The target is a DUF642 domain-containing protein from a Gammaproteobacteria bacterium.

Target sequence: MITLPRWTQLMTAAAALMLNGSASAFVINGDFETTSHVLGEHNGIYLDQMNNGQWDVYDNVPGWYTSSGAGIEIQRNTVVTAHSTSRYVELDSHQSNSNSSMSQDLTLNAGHEYELQFWYRPRTSTPNDNGIFVYIDETSGSLLSNMVYSVNEQADSNTEWEMFTTVFTAAANNLTLSFSAFGLENSLGGFIDDISLSDVTSSDVPVPAPLLLMLAGALLARRRMAISD

Starting minibinder: MATKEDVRAALSEFFNLSGDILERLEDNPEALRQFRELLNSPFTVDDVLDFYDRYEGLFSDEAREAAERLREAIENA

Computed backbone of the complex, before any changes:
């Protein structure tokens, strides 16, 4: 097996998503479309009975638990149209501790490289209002051990769902993936949908240069620097 | 004694000042480039402290206090 250079890892991850067609096998319910009969804490809406345009806050949804703050706000095409199907998450949810975190414990292959992808959309034009940290750390560790990533953009008239992607090497088999709101704690924040994780360590197929350039261009074009003016 | 929550809270305090930091760095192109890379790339907590130490004189009192709380959280771990 041939280890891949960094540029081929990016193209391999994109190609693997396209060629394999699978949702993340390592992340459960990354599109938030799997529901359960759990009662929402704010509006009293059972998650599996949420109508289009409704929202509520949940301590747990399938695949995800609240790791800090008021809880996981599920919206169903409420403020924006979801990136996929109808449901997405807002982690600056509700009440006085509205900046919340959601987590999922993962079983991965230590030493393997993984590509994390998620879709993000800022809600407000207010500076520092839409911040999301992404943490990957050891489930049993007391300190951040693997990766932190952040997005913090401002909405404007051109705002769309934007894909963010990063590659990391799993330091252990048992890691916890967390998404955490930061910034102004006002029940308004950035939106998250379509979280996926792919193993990208085992490709020996070279990536054609034109595809790599096209993918890199697309990522740069889609990751507009919202804070750069 | 540091918990993940303590480190995450201190990290959040520093990044909540991103607008202030970008404004303070605007006349130092290399510092600005490094901070923008931090915002757009995976990082460790040590990367944040290394960046802060490299450009310490450019930060506001508020950003310095946030970075020092982050350092204290790590050192007390």
């Amino acid at each position: 097996m041939i280890t891949l250079p960094r540029w081929t890892q990016l193209m391999t991850a994109a190609a693997a998503l396209m060629l394999n067609g699978s949702a993340s096998a390592f992340v459960i319910n990354g599109d938030f479309e799997t529901t359960s009969h759990v009662l929402g804490e704010h509006n009293g809406i059972y998650l599996d009975q949420m109508n289009n345009g409704q929202w509520d806050v949940y301590d747990n949804v399938p695949g995800w638990y609240t790791s800090s703050g008021a809880g996981i706000e599920i919206q169903r095409n409420t403020v924006v149209t979801a990136h996929s199907t109808s449901r997405y998450v807002e982690l600056d949810s509700h009440q006085s501790n509205s900046n919340s975190s959601m987590s999922q414990d993962l079983t991965l292959n230590a030493g393997h490289e993984y590509e994390l992808q998620f879709w993000y959309r800022p809600r407000t034009s207010t500076p520092n209002d839409n911040g999301i940290f992404v943490y990957i750390d050891e489930t049993s560790g007391s300190l951040l051990s693997n990766m932190v990533y952040s997005v913090n953009e401002q909405a404007d008239s051109n705002t769309e769902w934007e894909m963010f992607t990063t590659v990391f090497t799993a330091a252990a088999n048992n890691l916890t993936l967390s998404f955490s709101a930061f910034g102004l704690e006002n029940s308004l924040g950035g939106f998250i949908d379509d979280i996926s994780l792919s193993d990208v360590t085992s490709s020996d197929v070279p990536v054609p240069a034109p595809l790599l350039l096209m993918l890199a261009g697309a990522l740069l074009a889609r990751r507009r620097m919202a804070i750069s003016d | 004694m540091a918990t993940k929550e303590d480190v995450r809270a201190a990290l959040s305090e520093f990044f909540n000042l991103s607008g202030d930091i970008l404004e303070r760095l605007e006349d130092n192109p290399e510092a600005l480039r490094q901070f923008r890379e931090l915002l757009n790339s995976p990082f460790t907590v040590d990367d944040v402290l290394d960046f802060y130490d490299r450009y310490e004189g450019l930060f506001s009192d508020e950003a310095r206090e946030a970075a020092e709380r982050l350092r204290e959280a790590i050192e007390n771990a």

All structures and binding outcomes here are computed predictions, not measurements.

## Mutant 1: L11Y

The substitution L11Y in the binder's first helix gives a predicted decline in binding. Leucine rests against the target's F133 and V148, whereas tyrosine keeps only V148, and nearby binder residue K4 loses some of its hold. The larger, polar-tipped ring probably fits this hydrophobic patch poorly. The starting design remains the parent.

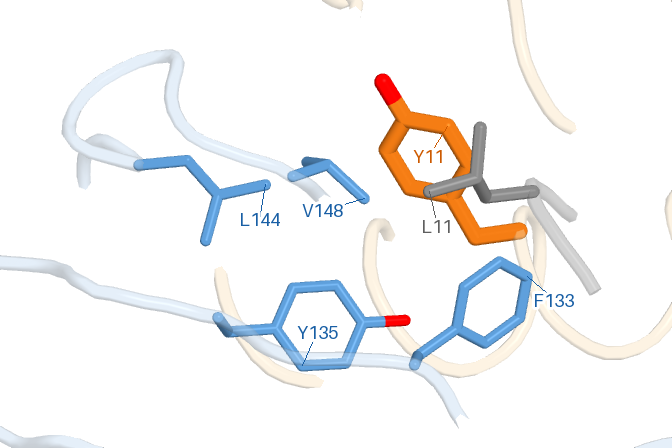
L11Y beside target F133, Y135, L144 and V148, with the old side chain gray, the new one orange and target residues blue. Only one of the repeated predictions is pictured each time, with dashes for its possible hydrogen bonds; the text follows the consensus of the predictions, so the two can differ.

## Mutant 2: P42K and V45F

With P42K and V45F, the mutant is predicted to be a better binder than the parent. On the binder's short strand, K42 keeps proline's contacts with target M147 and Y149 and adds a hydrogen bond to T166. At the start of the third helix, valine only grazes target L144, while F45 lies against L143, N146 and V148 and pairs its backbone with N146.

Binder residues 39 to 41 also gain hydrogen bonds to target S150 and N152, suggesting fuller pairing along the target's strand. Neither substitution can be credited alone, and both are carried forward.

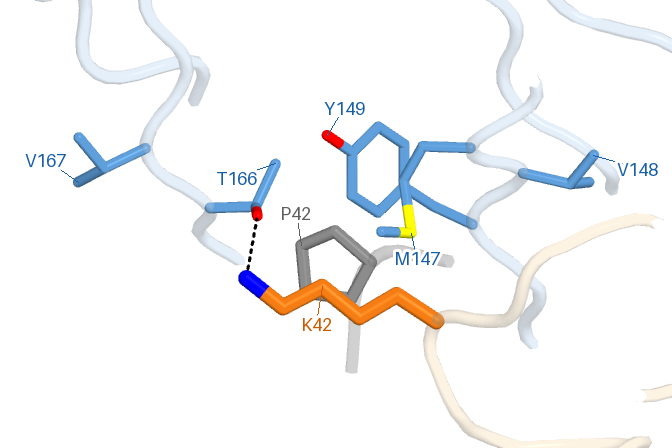
P42K with target M147, V148, Y149, T166 and V167.

## Mutant 3: L11Y in the new parent

The L11Y mutant is expected to bind far less avidly than its parent. Leucine now nestles among target F133, Y135 and V148, but tyrosine merely brushes the aromatic rings. Hydrogen bonds from binder F15, L39 and K42 also disappear, so a poor fit here seems to disturb distant contacts. L11 stays.

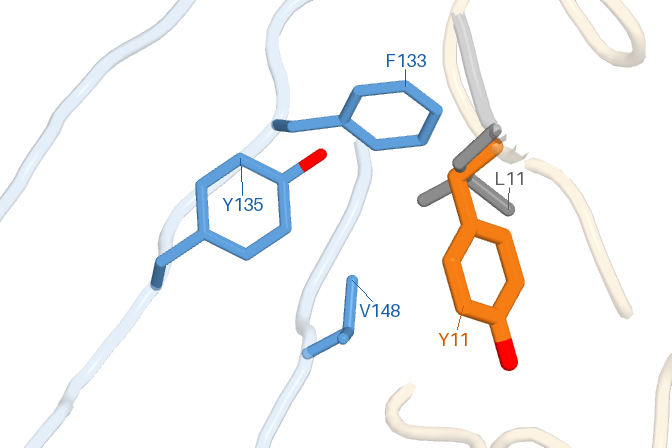
L11Y with target F133, Y135 and V148.

## Mutant 4: K42E

Once K42E is made, the predicted interaction is severely undermined. Lysine lies along target M147 and Y149 and bonds to T166, whereas the mutant cannot be placed reliably on the target. Glutamate's shorter stem and negative charge may suit this surface badly, but no contacts are available to confirm it. K42 is kept.

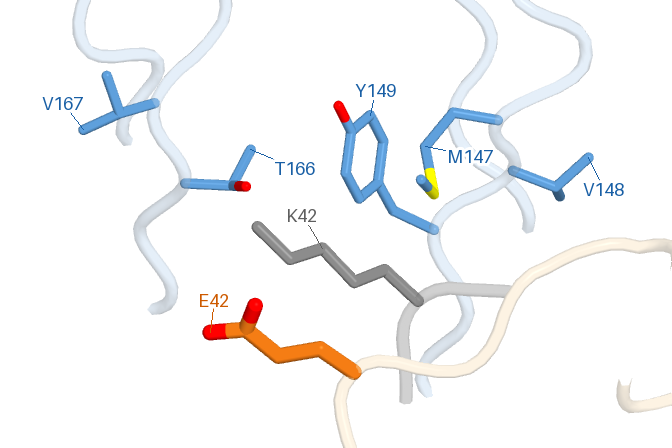
K42E, laid onto the parent's pose, with target M147, V148, Y149, T166 and V167.

## Mutant 5: V7T and K42N

For V7T with K42N, the predicted change in binding is a large decrease. In the first helix, V7 touches target L143, and the more polar threonine touches L144 instead. N42 retains Y149 but reaches neither M147 nor T166, and binder residues 39, 41 and 45 lose backbone pairing. Like glutamate, asparagine may offer too little nonpolar surface, although V7T could share the responsibility. Neither is kept.

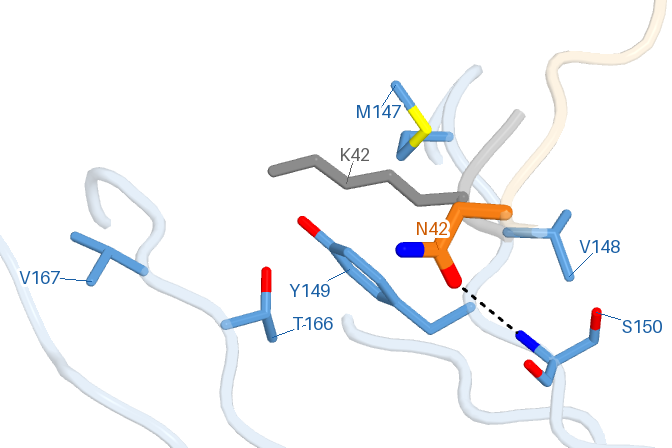
K42N with target M147, V148, Y149, S150, T166 and V167.

## Mutant 6: F43T

Mutant F43T is modelled as a compromised binder. On the binder's strand, F43 pairs its backbone with target V148 and spreads its ring over F133, V148 and S150. Threonine preserves the backbone bond but loses all that packing. Although threonine generally suits strands, it appears too small here, and F43 stays.

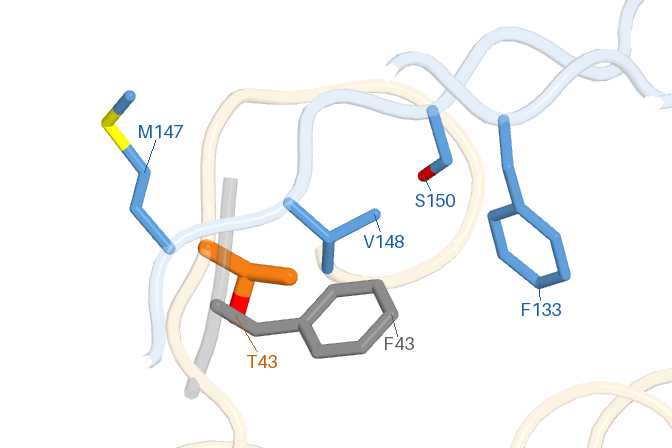
F43T with target F133, M147, V148 and S150.

## Mutant 7: N16R

Making N16R brings a steep decline in predicted binding. From the first helix, N16 bonds through its backbone to target N128 and through its side chain to the backbone of G183. With arginine, no dependable complex emerges. A long, charged side chain may not be accommodated so near these target loops. The parent is unchanged.

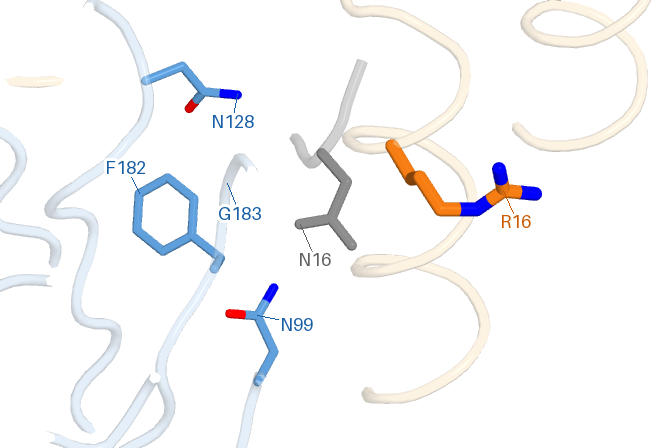
N16R, laid onto the parent's pose, with target N99, N128, F182 and G183.

## Mutant 8: F43M

F43M is predicted to make a poorer binder than the parent. Methionine keeps the backbone bond and still contacts target F133 and V148, but misses S150. Together with F43T, this suggests that hydrophobicity alone is not enough and that a broad, rigid ring fills the space best. F43 is retained.

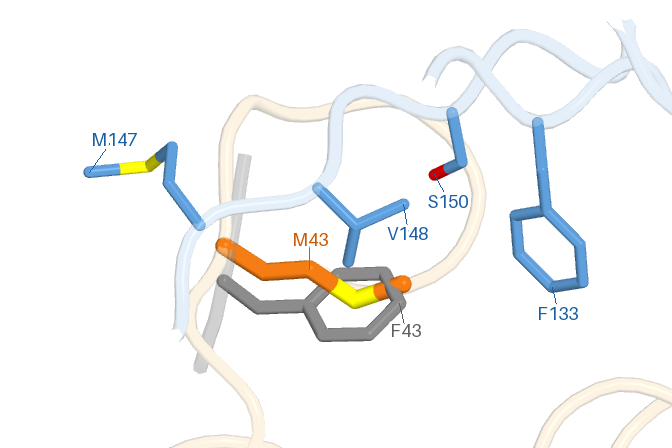
F43M with target F133, M147, V148 and S150.

## Mutant 9: S12R

The S12R mutant is expected to bind more avidly than the parent. Serine, in the first helix, hardly reaches target F133 and Y135. Arginine extends to lie against N99 and F182, and hydrogen-bonds to S101, S180 and the backbone of A181. Its length seems to open up a polar patch that serine leaves unused. This mutant becomes the parent.

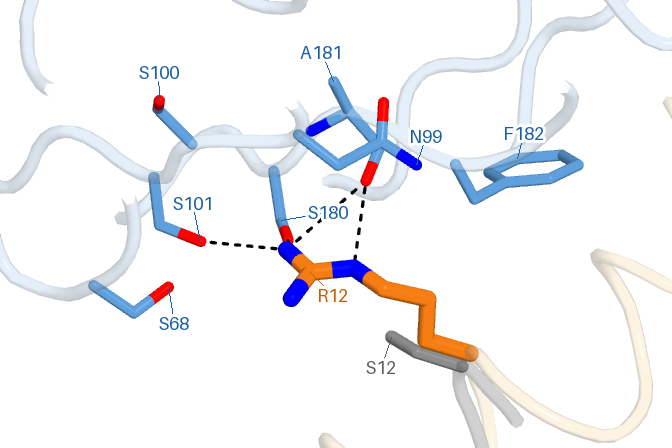
S12R with target S68, N99, S100, S101, S180, A181 and F182.

## Mutant 10: L39K

With L39K in place, the modelled interaction is weakened. L39, in the second helix, rests on target N152 and F182, and its backbone bonds to S150 and N152. Lysine loses the F182 contact and the backbone bond to N152, while binder F43 slips off target F133. Leucine's branched, nonpolar end probably suits this aromatic neighbourhood better, and it stays.

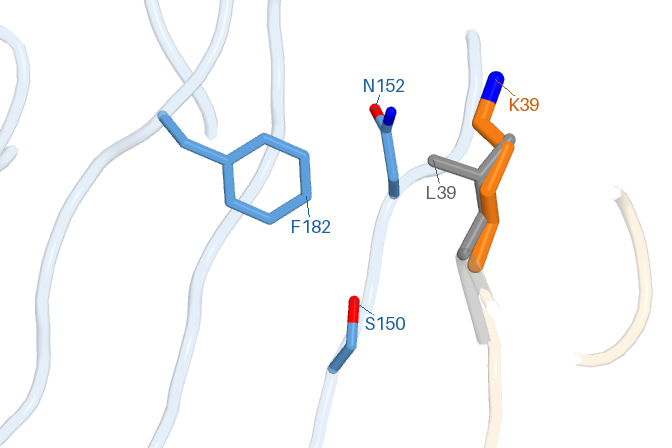
L39K with target S150, N152 and F182.

## Mutant 11: R8I and N16Q

The computed effect of R8I with N16Q is a large decrease in binding. In the parent's first helix, R8 lies on target Y135 and forms a salt bridge with D137, while N16 engages N128 and G183. The mutant has no trustworthy bound arrangement. Isoleucine cannot make the salt bridge, and glutamine, like arginine, may be too long at position 16. Either could be responsible, and neither is kept.

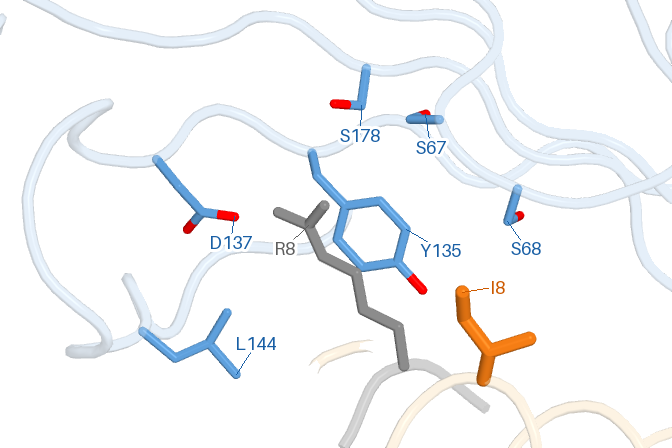
R8I, laid onto the parent's pose, with target S67, S68, Y135, D137, L144 and S178.

## Mutant 12: L11I

Mutant L11I is predicted to be a badly compromised binder. Of leucine's target partners F133, Y135 and V148, isoleucine retains only Y135, and binder K4, F15 and L38 lose contacts too. These side chains are isomers, but isoleucine branches nearer the backbone. As with tyrosine, the difficulty appears to be shape, and L11 remains.

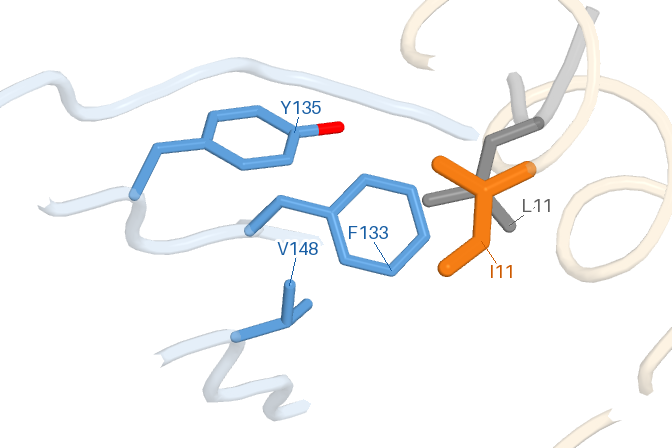
L11I with target F133, Y135 and V148.

## Mutant 13: S41G

Introducing S41G yields a predicted improvement in binding. On the binder's strand, S41 pairs with target S150 through its backbone alone. Glycine keeps this pairing and bonds further to S150, as does the backbone of neighbouring N40. Glycine's flexibility may let the chain settle more favorably, outweighing contacts lost with target L144 and N128. This mutant becomes the parent.

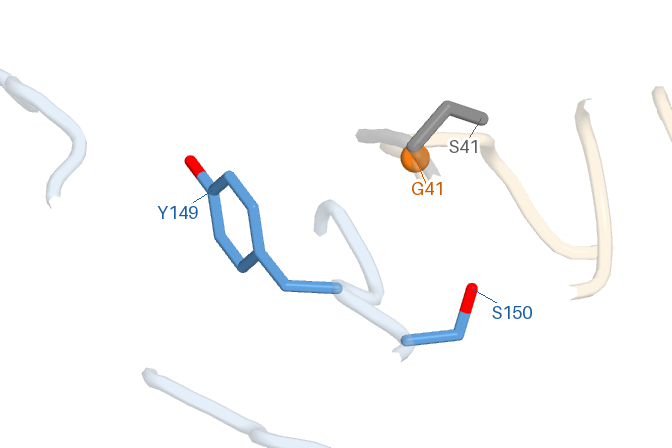
S41G with target Y149 and S150.

## Mutant 14: R12E

R12E is expected to be on par with the parent in binding. In this parent, arginine bonds to target S68, S101 and S180 and to the backbones of N99 and A181. Glutamate keeps S180, but otherwise turns to packing on F133 and bonding to Y135, while binder residues 44 and 45 pick up contacts with target N146. Since reversing the charge is tolerated, reach and hydrogen bonding probably explain the advantage over serine. R12 is retained.

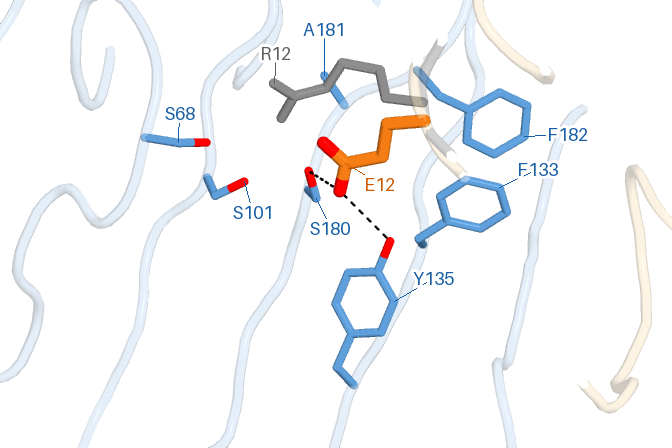
R12E with target S68, S101, F133, Y135, S180, A181 and F182.

## Mutant 15: R8H and L39F

The mutant carrying R8H and L39F is predicted to bind less avidly than the parent. H8 still lies on target Y135, but the salt bridge to D137 becomes an ordinary hydrogen bond. F39 keeps its backbone bond to target S150 yet loses N152 and F182. Contacts regained with target N128 and T166 evidently do not compensate. The two effects cannot be separated, and neither substitution is kept.

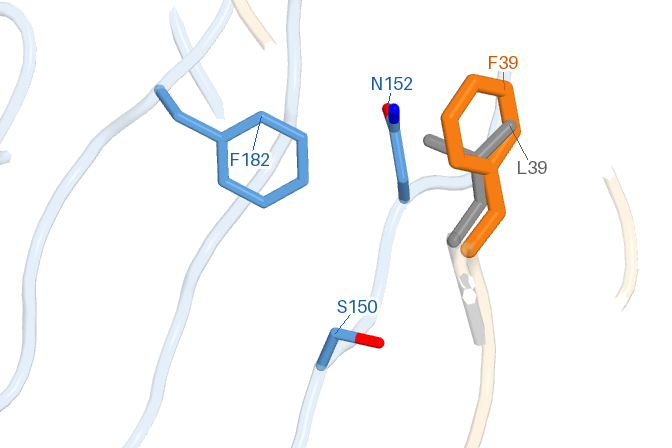
L39F with target S150, N152 and F182.

## What the target wants

The best design is mutant 13, which combines S12R, S41G, P42K and V45F. It has a confidently modelled interface and is predicted to bind far better than the starting design.

Final sequence: MATKEDVRAALREFFNLSGDILERLEDNPEALRQFRELLNGKFTFDDVLDFYDRYEGLFSDEAREAAERLREAIENA

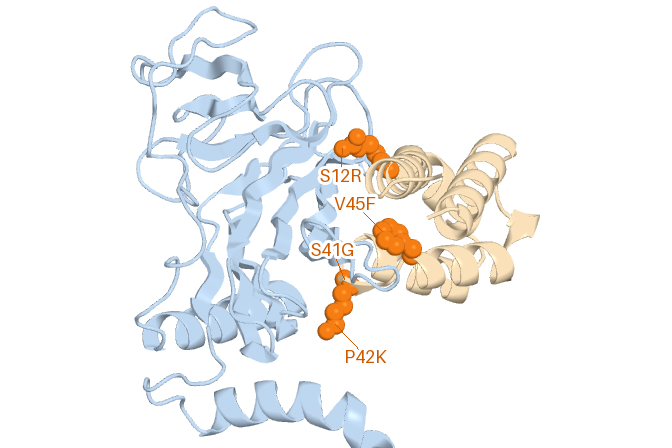
The final complex, with the target pale blue, the binder pale orange and side chains that differ from the start as orange spheres.

The predictions favor a binder that covers the target's hydrophobic patch of F133, Y135, V148 and F182 with well-matched shapes: leucine at 11 and 39, and phenylalanine at 43. F15 and F45 also pack there, though neither is varied alone. Alongside, binder residues 38 to 43 make backbone bonds to target V148, S150 and N152, with glycine preferred over serine at 41. Lysine at 42 covers target M147 and Y149.

Around this core, the favored design has K4 and R8 forming salt bridges with target D137, a compact asparagine at 16 against G183, and a longer polar side chain at 12, either arginine or glutamate, reaching S180.

The predictions disfavor tyrosine or isoleucine at 11, arginine at 16, lysine at 39, glutamate at 42, and threonine or methionine at 43. Replacing R8 and introducing T7, Q16, F39 or N42 also warrant caution, although that evidence comes only from double mutants.